# Tuning a nanobody against a cyanobacterial HNH endonuclease

Target, an HNH endonuclease from Cyanophyceae: MGRHPQVNQRVVLLLKRQKGICPFCRLFFRDRDLLEIDHIIPRSQGGLDEFKNLQLLHRHCHDAKSAKDSR

Starting nanobody: QVQLVESGGGLVQAGGSLRLSCAASRRTSILLFMAWFRQAPGKEREFVAKISFITGTITYGDSVKGRFTISRDKGKNTVYLQMDSLKPEDTAVYYCAAEFLEGLGPSFLMRYYWGQGTQVTVSS

In silico complex, binder last:
Amino acid sequence: MGRHPQVNQRVVLLLKRQKGICPFCRLFFRDRDLLEIDHIIPRSQGGLDEFKNLQLLHRHCHDAKSAKDSR
Amino acid sequence: QVQLVESGGGLVQAGGSLRLSCAASRRTSILLFMAWFRQAPGKEREFVAKISFITGTITYGDSVKGRFTISRDKGKNTVYLQMDSLKPEDTAVYYCAAEFLEGLGPSFLMRYYWGQGTQVTVSS
Repeated sequence: MGRHPQVNQRVVLLLKRQKGICPFCRLFFRDRDLLEIDHIIPRSQGGLDEFKNLQLLHRHCHDAKSAKDSR
Repeated sequence: QVQLVESGGGLVQAGGSLRLSCAASRRTSILLFMAWFRQAPGKEREFVAKISFITGTITYGDSVKGRFTISRDKGKNTVYLQMDSLKPEDTAVYYCAAEFLEGLGPSFLMRYYWGQGTQVTVSS
């Protein structure tokens, strides 16, 4: 089942803005990669749920950033 | 699963034309781009053309610029390759490829799919 249309639209726009590159590790998204939408400034730290505060990361990069943010 | 179905290959004389088609069967994933590659006997697979289904951006391999045209039918997840001024050097198996994002729980999975290929033979 596909995701909600608004989520799919955000993912497409993020891929376009990022030119297919993960901003955490600076590598391209490749076949079989898992990708996650990330709040640049976490919501727990006051970040807003808006396009400017979103990025697309590899899942492993998202996990690494999340661990860092919670310190 | 996604299936890519190529058609339009065949035998043609040098200087002639062929049009290849490739249709993707999956409708619920986000299609990012479709592309054509080719492989002649004893050679490595070579990039031919790519079209983004997001931006419409088109890229060609150097050996086919000016002779081949890639296009799409957005409503059918279908890509076409118009091949003009064909040369014997264009003889190869032509493969369709597509890139999708598929929902997988909280994540998206990036998936590349390849077709089975269609033979193009250009006789002198």

The starting binder sets CDR1 and CDR2 against a target helix bearing V12, L15 and K16. Its CDR3 runs along the target's R32 to E36 strand and reaches the loop around D31.

Every complex here is a computed model, and every binding outcome is a prediction drawn from those models rather than a measurement. Numbering is sequential along each chain, with no antibody scheme. Mutations are always in the binder, and each variant is compared with the template, meaning the best design so far.

## 1. T28->N

This CDR1 variant performs on a par with the template in silico. T28 only grazes the target's G2, and asparagine just brushes its R3, so one small polar residue replaces another at the rim. Binder S107 gains a hydrogen bond to target R59, with no evident benefit. The template stays.

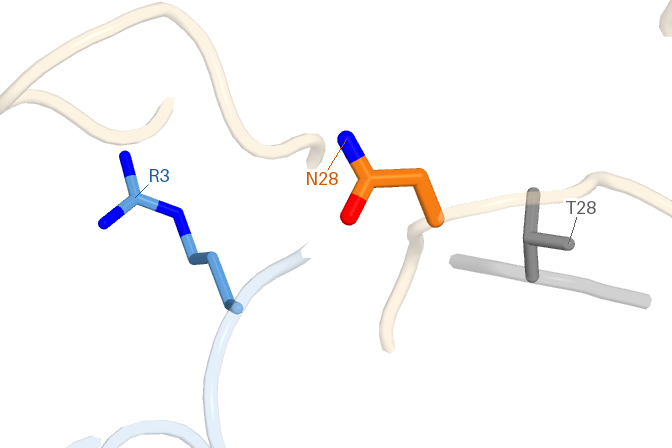
T28->N near target R3, with the old side chain in gray, the new one in orange and target residues in blue. Dashes in these pictures mark polar contacts in a single prediction; the text goes by what most predictions agree on, which may be fewer bonds.

## 2. L32->P + P106->Y + S107->Y

The variant underperforms badly in silico and is dropped. No reliable binding pose emerges. In the template, CDR1's L32 rests on target L15, while in CDR3, P106 is peripheral and S107 hydrogen-bonds to target R3 and E36. Tyrosines may crowd that polar spot, or moving a proline between loops may distort both, but the effects cannot be separated.

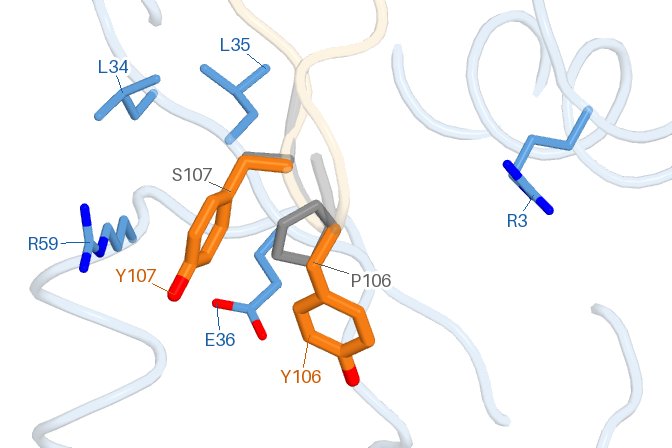
S107->Y and P106->Y with target R3, L34, L35, E36 and R59.

## 3. T28->N + E99->L + L104->Y

This combination outperforms the template in silico and replaces it. In CDR3, L104 hardly reaches target R3 and L34, whereas tyrosine settles against L34, plausibly covering more of that nonpolar side chain. Position 99, also in CDR3, has no lasting contact either way, and N28 stays marginal. Binder S107 also bonds to target R59, and L101 moves from target L15 to V11. Y104 is an appealing explanation, but it is not isolated.

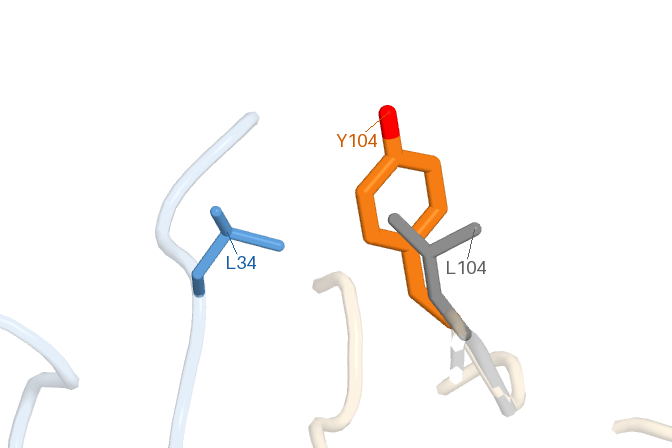
L104->Y beside target L34.

## 4. N28->L + L32->I + I54->L

In silico the result is a tie, so the template is kept. L28 has no steady partner, and I32 loosens the contact with target L15. In CDR2, position 54 shifts from target V12 and K16 to L15 and K16. The helix seems to accept this reshuffling of similar aliphatic side chains.

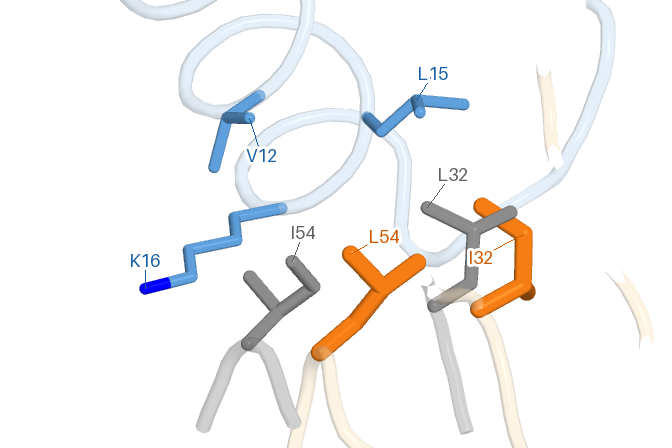
I54->L and L32->I with target V12, L15 and K16.

## 5. Y112->H

Histidine at this CDR3 position matches the template in silico and is not adopted. Like tyrosine, it lies against target D31 and bonds to it through the backbone. It adds a side-chain hydrogen bond too, which may only repay the cost of taking both groups out of water.

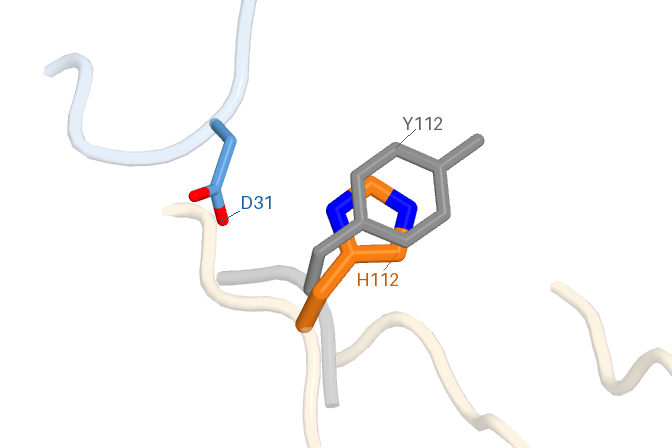
Y112->H next to target D31.

## 6. R27->K + I30->T + L109->I

Together these underperform in silico and are discarded. CDR1's position 27 stays off the target. Nearby, I30 covers target N8 and V12, while threonine retains only V12. In CDR3, I109 keeps leucine's partners, target R32 and L34, but neighboring M110 trades target R30 for L35. Less nonpolar cover at 30 or altered branching at 109 could be responsible.

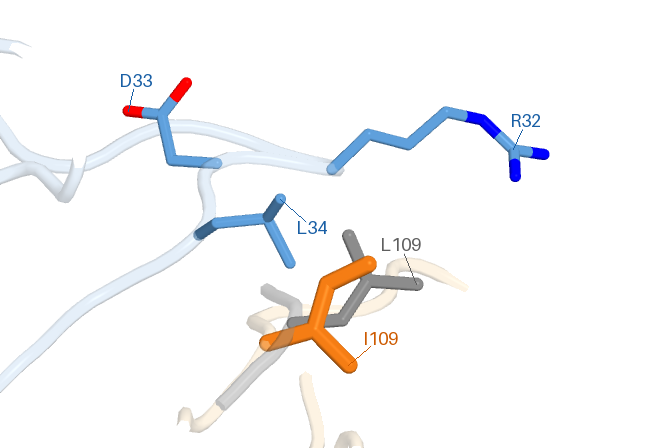
L109->I with target R32, D33 and L34.

## 7. L32->T

On its own, this CDR1 mutation outperforms the template in silico and is carried forward. Leucine presses on target L15, while threonine scarcely meets it. Elsewhere, binder N28 now lies against target V7 and hydrogen-bonds to its backbone, and I30 gains V11, although I54, T55 and L101 each give up some helix contact. The smaller residue may let CDR1 seat better, so a mutation can help even as its own contact fades.

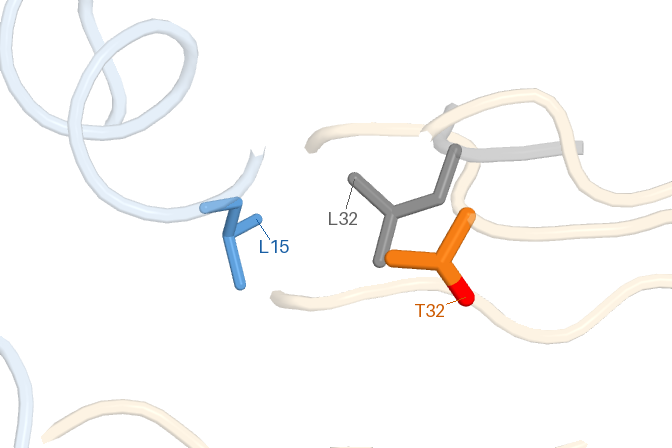
L32->T facing target L15.

## 8. I54->Q

Glutamine here in CDR2 underperforms in silico, leaving the template in place. Isoleucine spans target L15 and K16, but glutamine keeps only K16. Binder T55 also loses target K19, and F108 loses L56. A polar amide is probably a poor partner for a leucine and the hydrocarbon stem of a lysine.

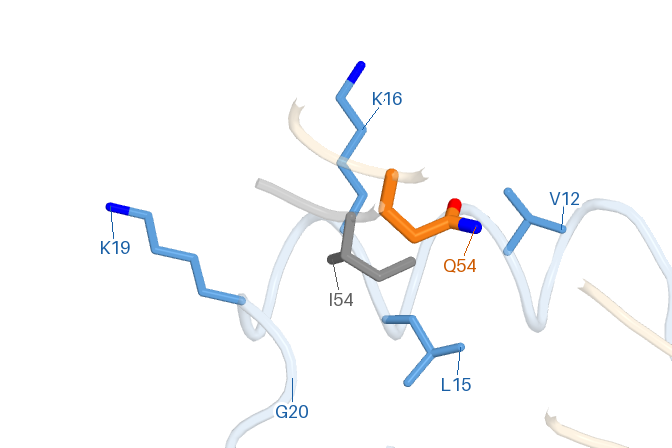
I54->Q with target V12, L15, K16, K19 and G20.

## 9. G103->P + P106->G + Y112->E

These CDR3 mutations neither outperform nor underperform in silico, and none is kept. Positions 103 and 106 have faint contact at most, before and after. E112 brings a negative charge near target D31, yet preserves the packing and the backbone hydrogen bond, which may matter more. Binder N28 loses its bond to target V7 with no net penalty.

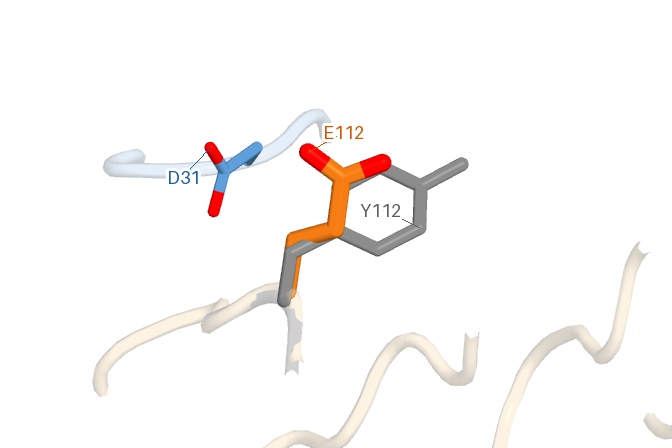
Y112->E beside target D31.

## 10. T32->E + E102->K + L109->E

A large drop follows: the variant underperforms in silico, has no trustworthy pose and is set aside. In the template, T32 sits near target L15, CDR3's E102 skims V7, and L109 lies on R32 and L34. New charges beside nonpolar surfaces are a likely problem, though no single mutation can be blamed.

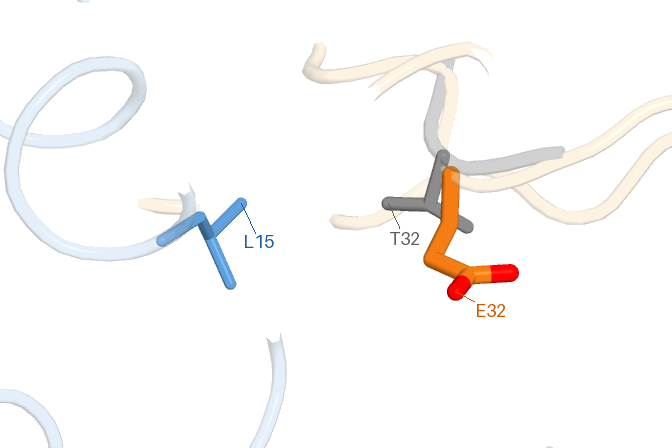
T32->E near target L15, with the variant laid onto the template's pose.

## 11. N28->T + G103->P + Y112->I

The variant runs level with the template in silico and is not retained. T28 swaps asparagine's hydrogen bond and packing at target V7 for the same at R3, which P103 now touches too. I112 holds target D31 as tyrosine does. Meanwhile binder I30 loses target V7 and L15, and L101 loses L15, so gains and losses may cancel.

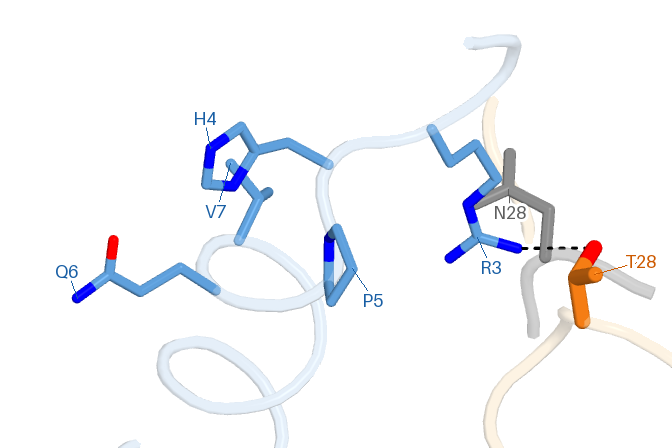
N28->T along target R3, H4, P5, Q6 and V7.

## 12. S29->D + I54->S + M110->D

This set underperforms severely in silico and is rejected. Its pose cannot be modeled with confidence. CDR1's S29 is peripheral in the template, but I54 covers target L15 and K16, and CDR3's M110 lies on F29 and R30 while pairing its backbone with R32 and D33. Serine and aspartate would strip away that nonpolar cover, and D110 would sit near the target's acidic D31 and D33. Either could contribute.

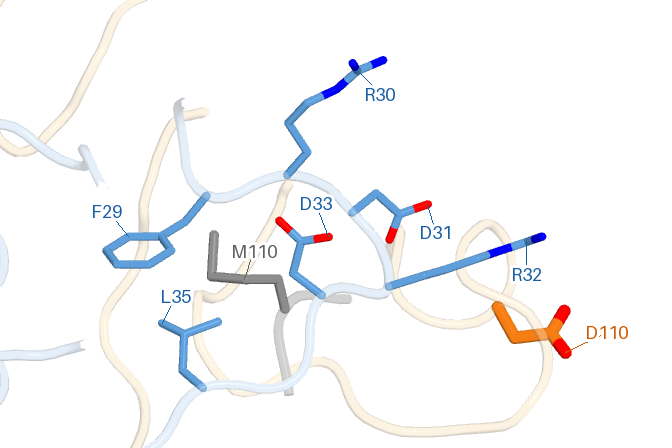
M110->D with target F29 through D33 and L35, the variant laid onto the template's pose.

## 13. E102->I + F108->L + Y112->F

The trio, all in CDR3, outperforms the template in silico and takes its place. F108 reaches target P5, V7, V11, L35, I37 and L56. Leucine has a narrower footprint on Q6, V11 and L35, and keeps the backbone pairing with L35. I102 only grazes target V7, as glutamate does, and F112 retains the D31 contacts. Binder N28 lets go of V7. The contacts do not explain the gain, though shedding a charge and a hydroxyl might make burial cheaper.

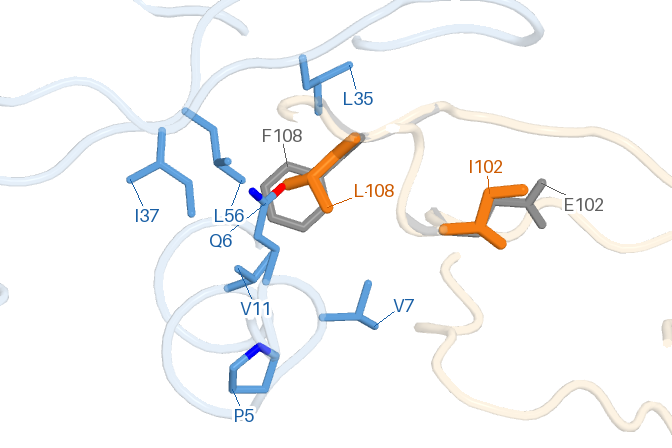
F108->L and E102->I with target P5, Q6, V7, V11, L35, I37 and L56.

## 14. F53->L + G103->R + S107->K

In silico this variant underperforms by a wide margin, so the template stands. No dependable pose is found. CDR2's F53 and CDR3's G103 are marginal contacts in the template, whereas S107 hydrogen-bonds to target E36 and R59. Lysine could suit E36, but its length and its charge near R59 may be disruptive. The other mutations remain suspects.

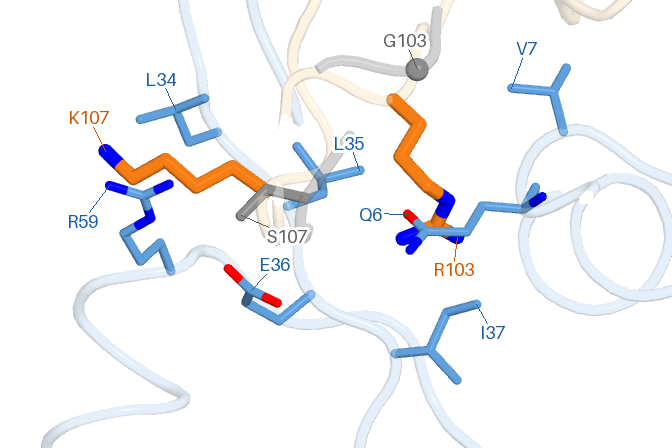
S107->K and G103->R with target Q6, V7, L34 through I37 and R59, the variant laid onto the template's pose.

## 15. I102->F + L109->A + F112->V

These CDR3 mutations underperform in silico and are left behind. F102 still only skims target V7, and V112 keeps the D31 contacts. The clearest difference is at 109, where alanine is too short to cover target R32 and L34 as leucine does. Binder S107 also loses target R59, and M110 loses L35, suggesting a looser hold on the strand.

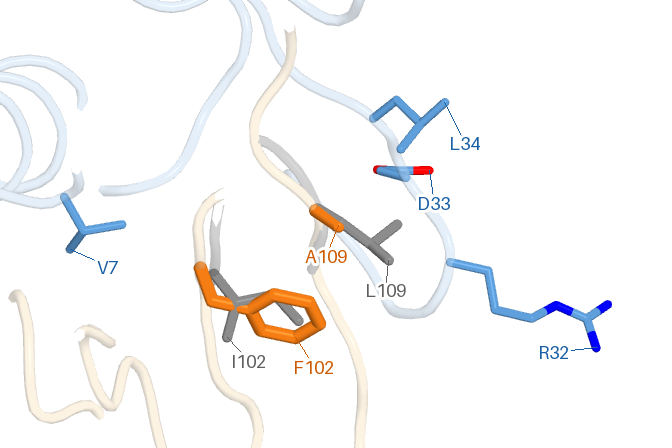
L109->A and I102->F with target V7, R32, D33 and L34.

## 16. L99->S + G103->R + G105->Y

The template is retained, as this CDR3 variant underperforms in silico. L99 rests on target D31 in the template, and serine loses that contact. R103 merely brushes target M1, and Y105 finds no stable partner. The pose shifts, separating binder T55 from target K19 and M110 from L35. Replacing both glycines may also restrict the loop's shape.

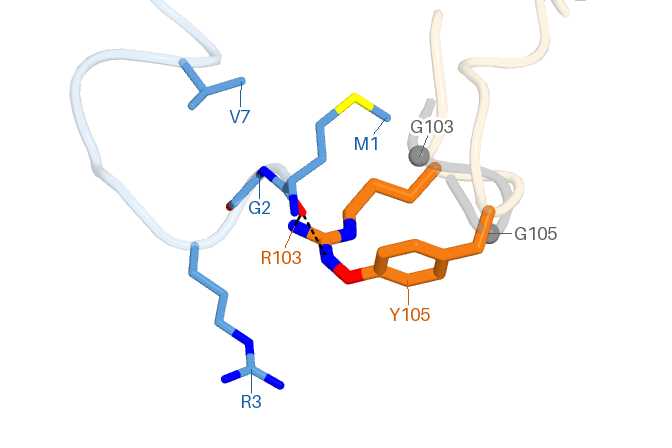
G103->R and G105->Y with target M1, G2, R3 and V7.

## 17. F112->L

This single CDR3 mutation underperforms sharply in silico and is not kept. The binder adopts a different pose, in which L112 leaves target D31, packs against L35 and takes up the backbone pairing with R32 and D33 that belongs to M110 in the template. Isoleucine and valine both keep the D31 contacts in other variants, so losing the ring is not a sufficient explanation.

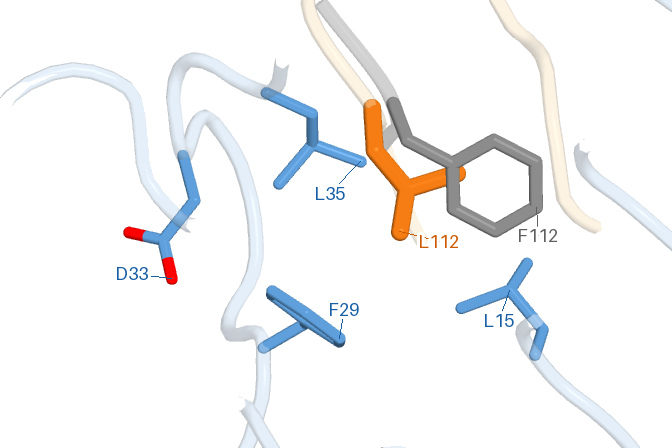
F112->L with target L15, F29, D33 and L35, the old binder laid onto the new pose.

## 18. I54->Y

With tyrosine in CDR2, the variant underperforms heavily in silico and is dropped. The ring keeps isoleucine's partners, target L15 and K16, and extends to K19 and G20. Touching more surface evidently does not mean fitting better. Taken with the glutamine result, this suggests a preference for a medium-sized aliphatic residue.

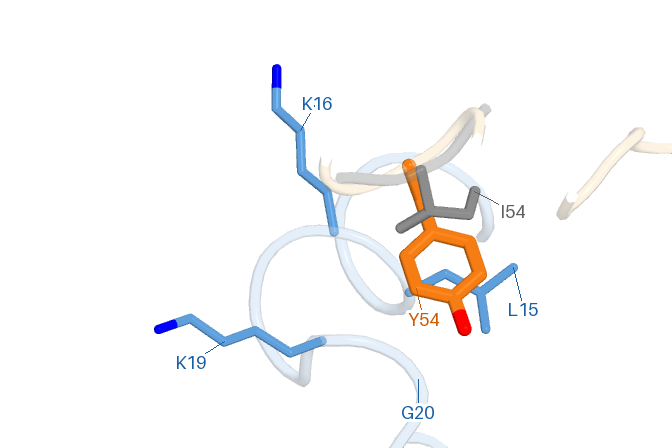
I54->Y against target L15, K16, K19 and G20.

## 19. T55->D

Aspartate at this CDR2 position underperforms in silico, and threonine stays. T55 lies against target K19, while D55 makes no lasting contact. Despite the opposite charges, no salt bridge appears, so the mutation seems to give up packing for nothing in return.

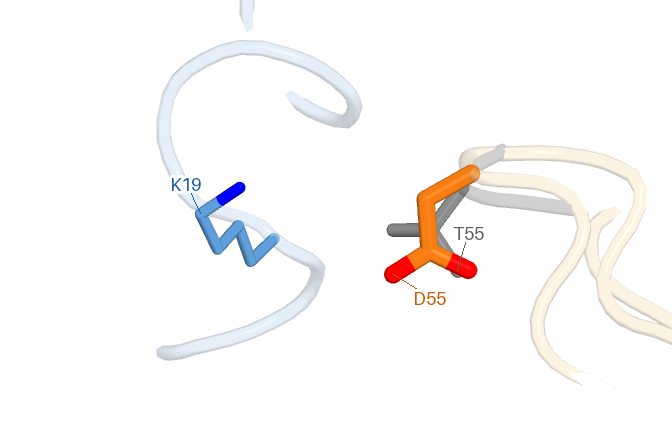
T55->D near target K19.

## The best design and what the target favors

The best design is variant 13, which far outperforms the starting nanobody in silico and has a confidently predicted interface. It carries T28->N + L32->T + E99->L + E102->I + L104->Y + F108->L + Y112->F.

Final sequence: QVQLVESGGGLVQAGGSLRLSCAASRRNSILTFMAWFRQAPGKEREFVAKISFITGTITYGDSVKGRFTISRDKGKNTVYLQMDSLKPEDTAVYYCAALFLIGYGPSLLMRFYWGQGTQVTVSS

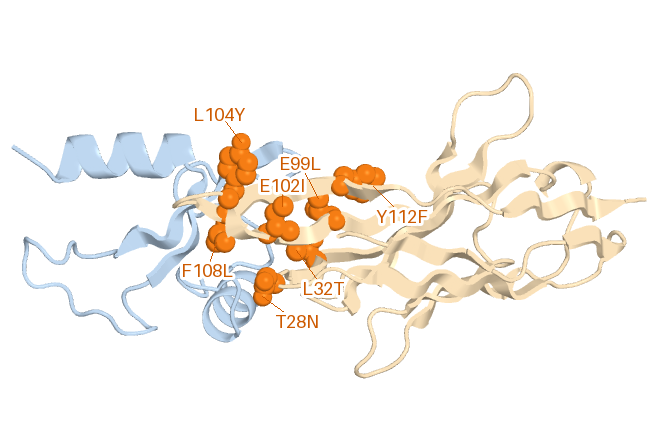
The final complex, with the target in pale blue, the binder in pale orange and side chains that differ from the start as orange spheres.

The predictions favor a largely nonpolar CDR3 laid along the target strand. Binder L108 and M110 pair their backbones with target L35, R32 and D33, while the side chains of L101, Y104, L108, L109 and M110 cover the surface around F29, L34 and L35. Small, polar S107 bridges target E36 and R59. Binder L99 and F112 meet target D31, and position 112 accepts varied side chains in variants that preserve its backbone bond, though not leucine in the final design.

On the helix side, the models favor aliphatic residues at binder 30, over target V7, V11 and V12, and at 54, over L15 and K16. Threonine suits both 32 and 55.

The predictions argue directly against glutamine or tyrosine at 54 and aspartate at 55. With less certainty, since these mutations come in groups, they also discourage large residues at 107, shrinking 109, and charges at 32, 109 or 110.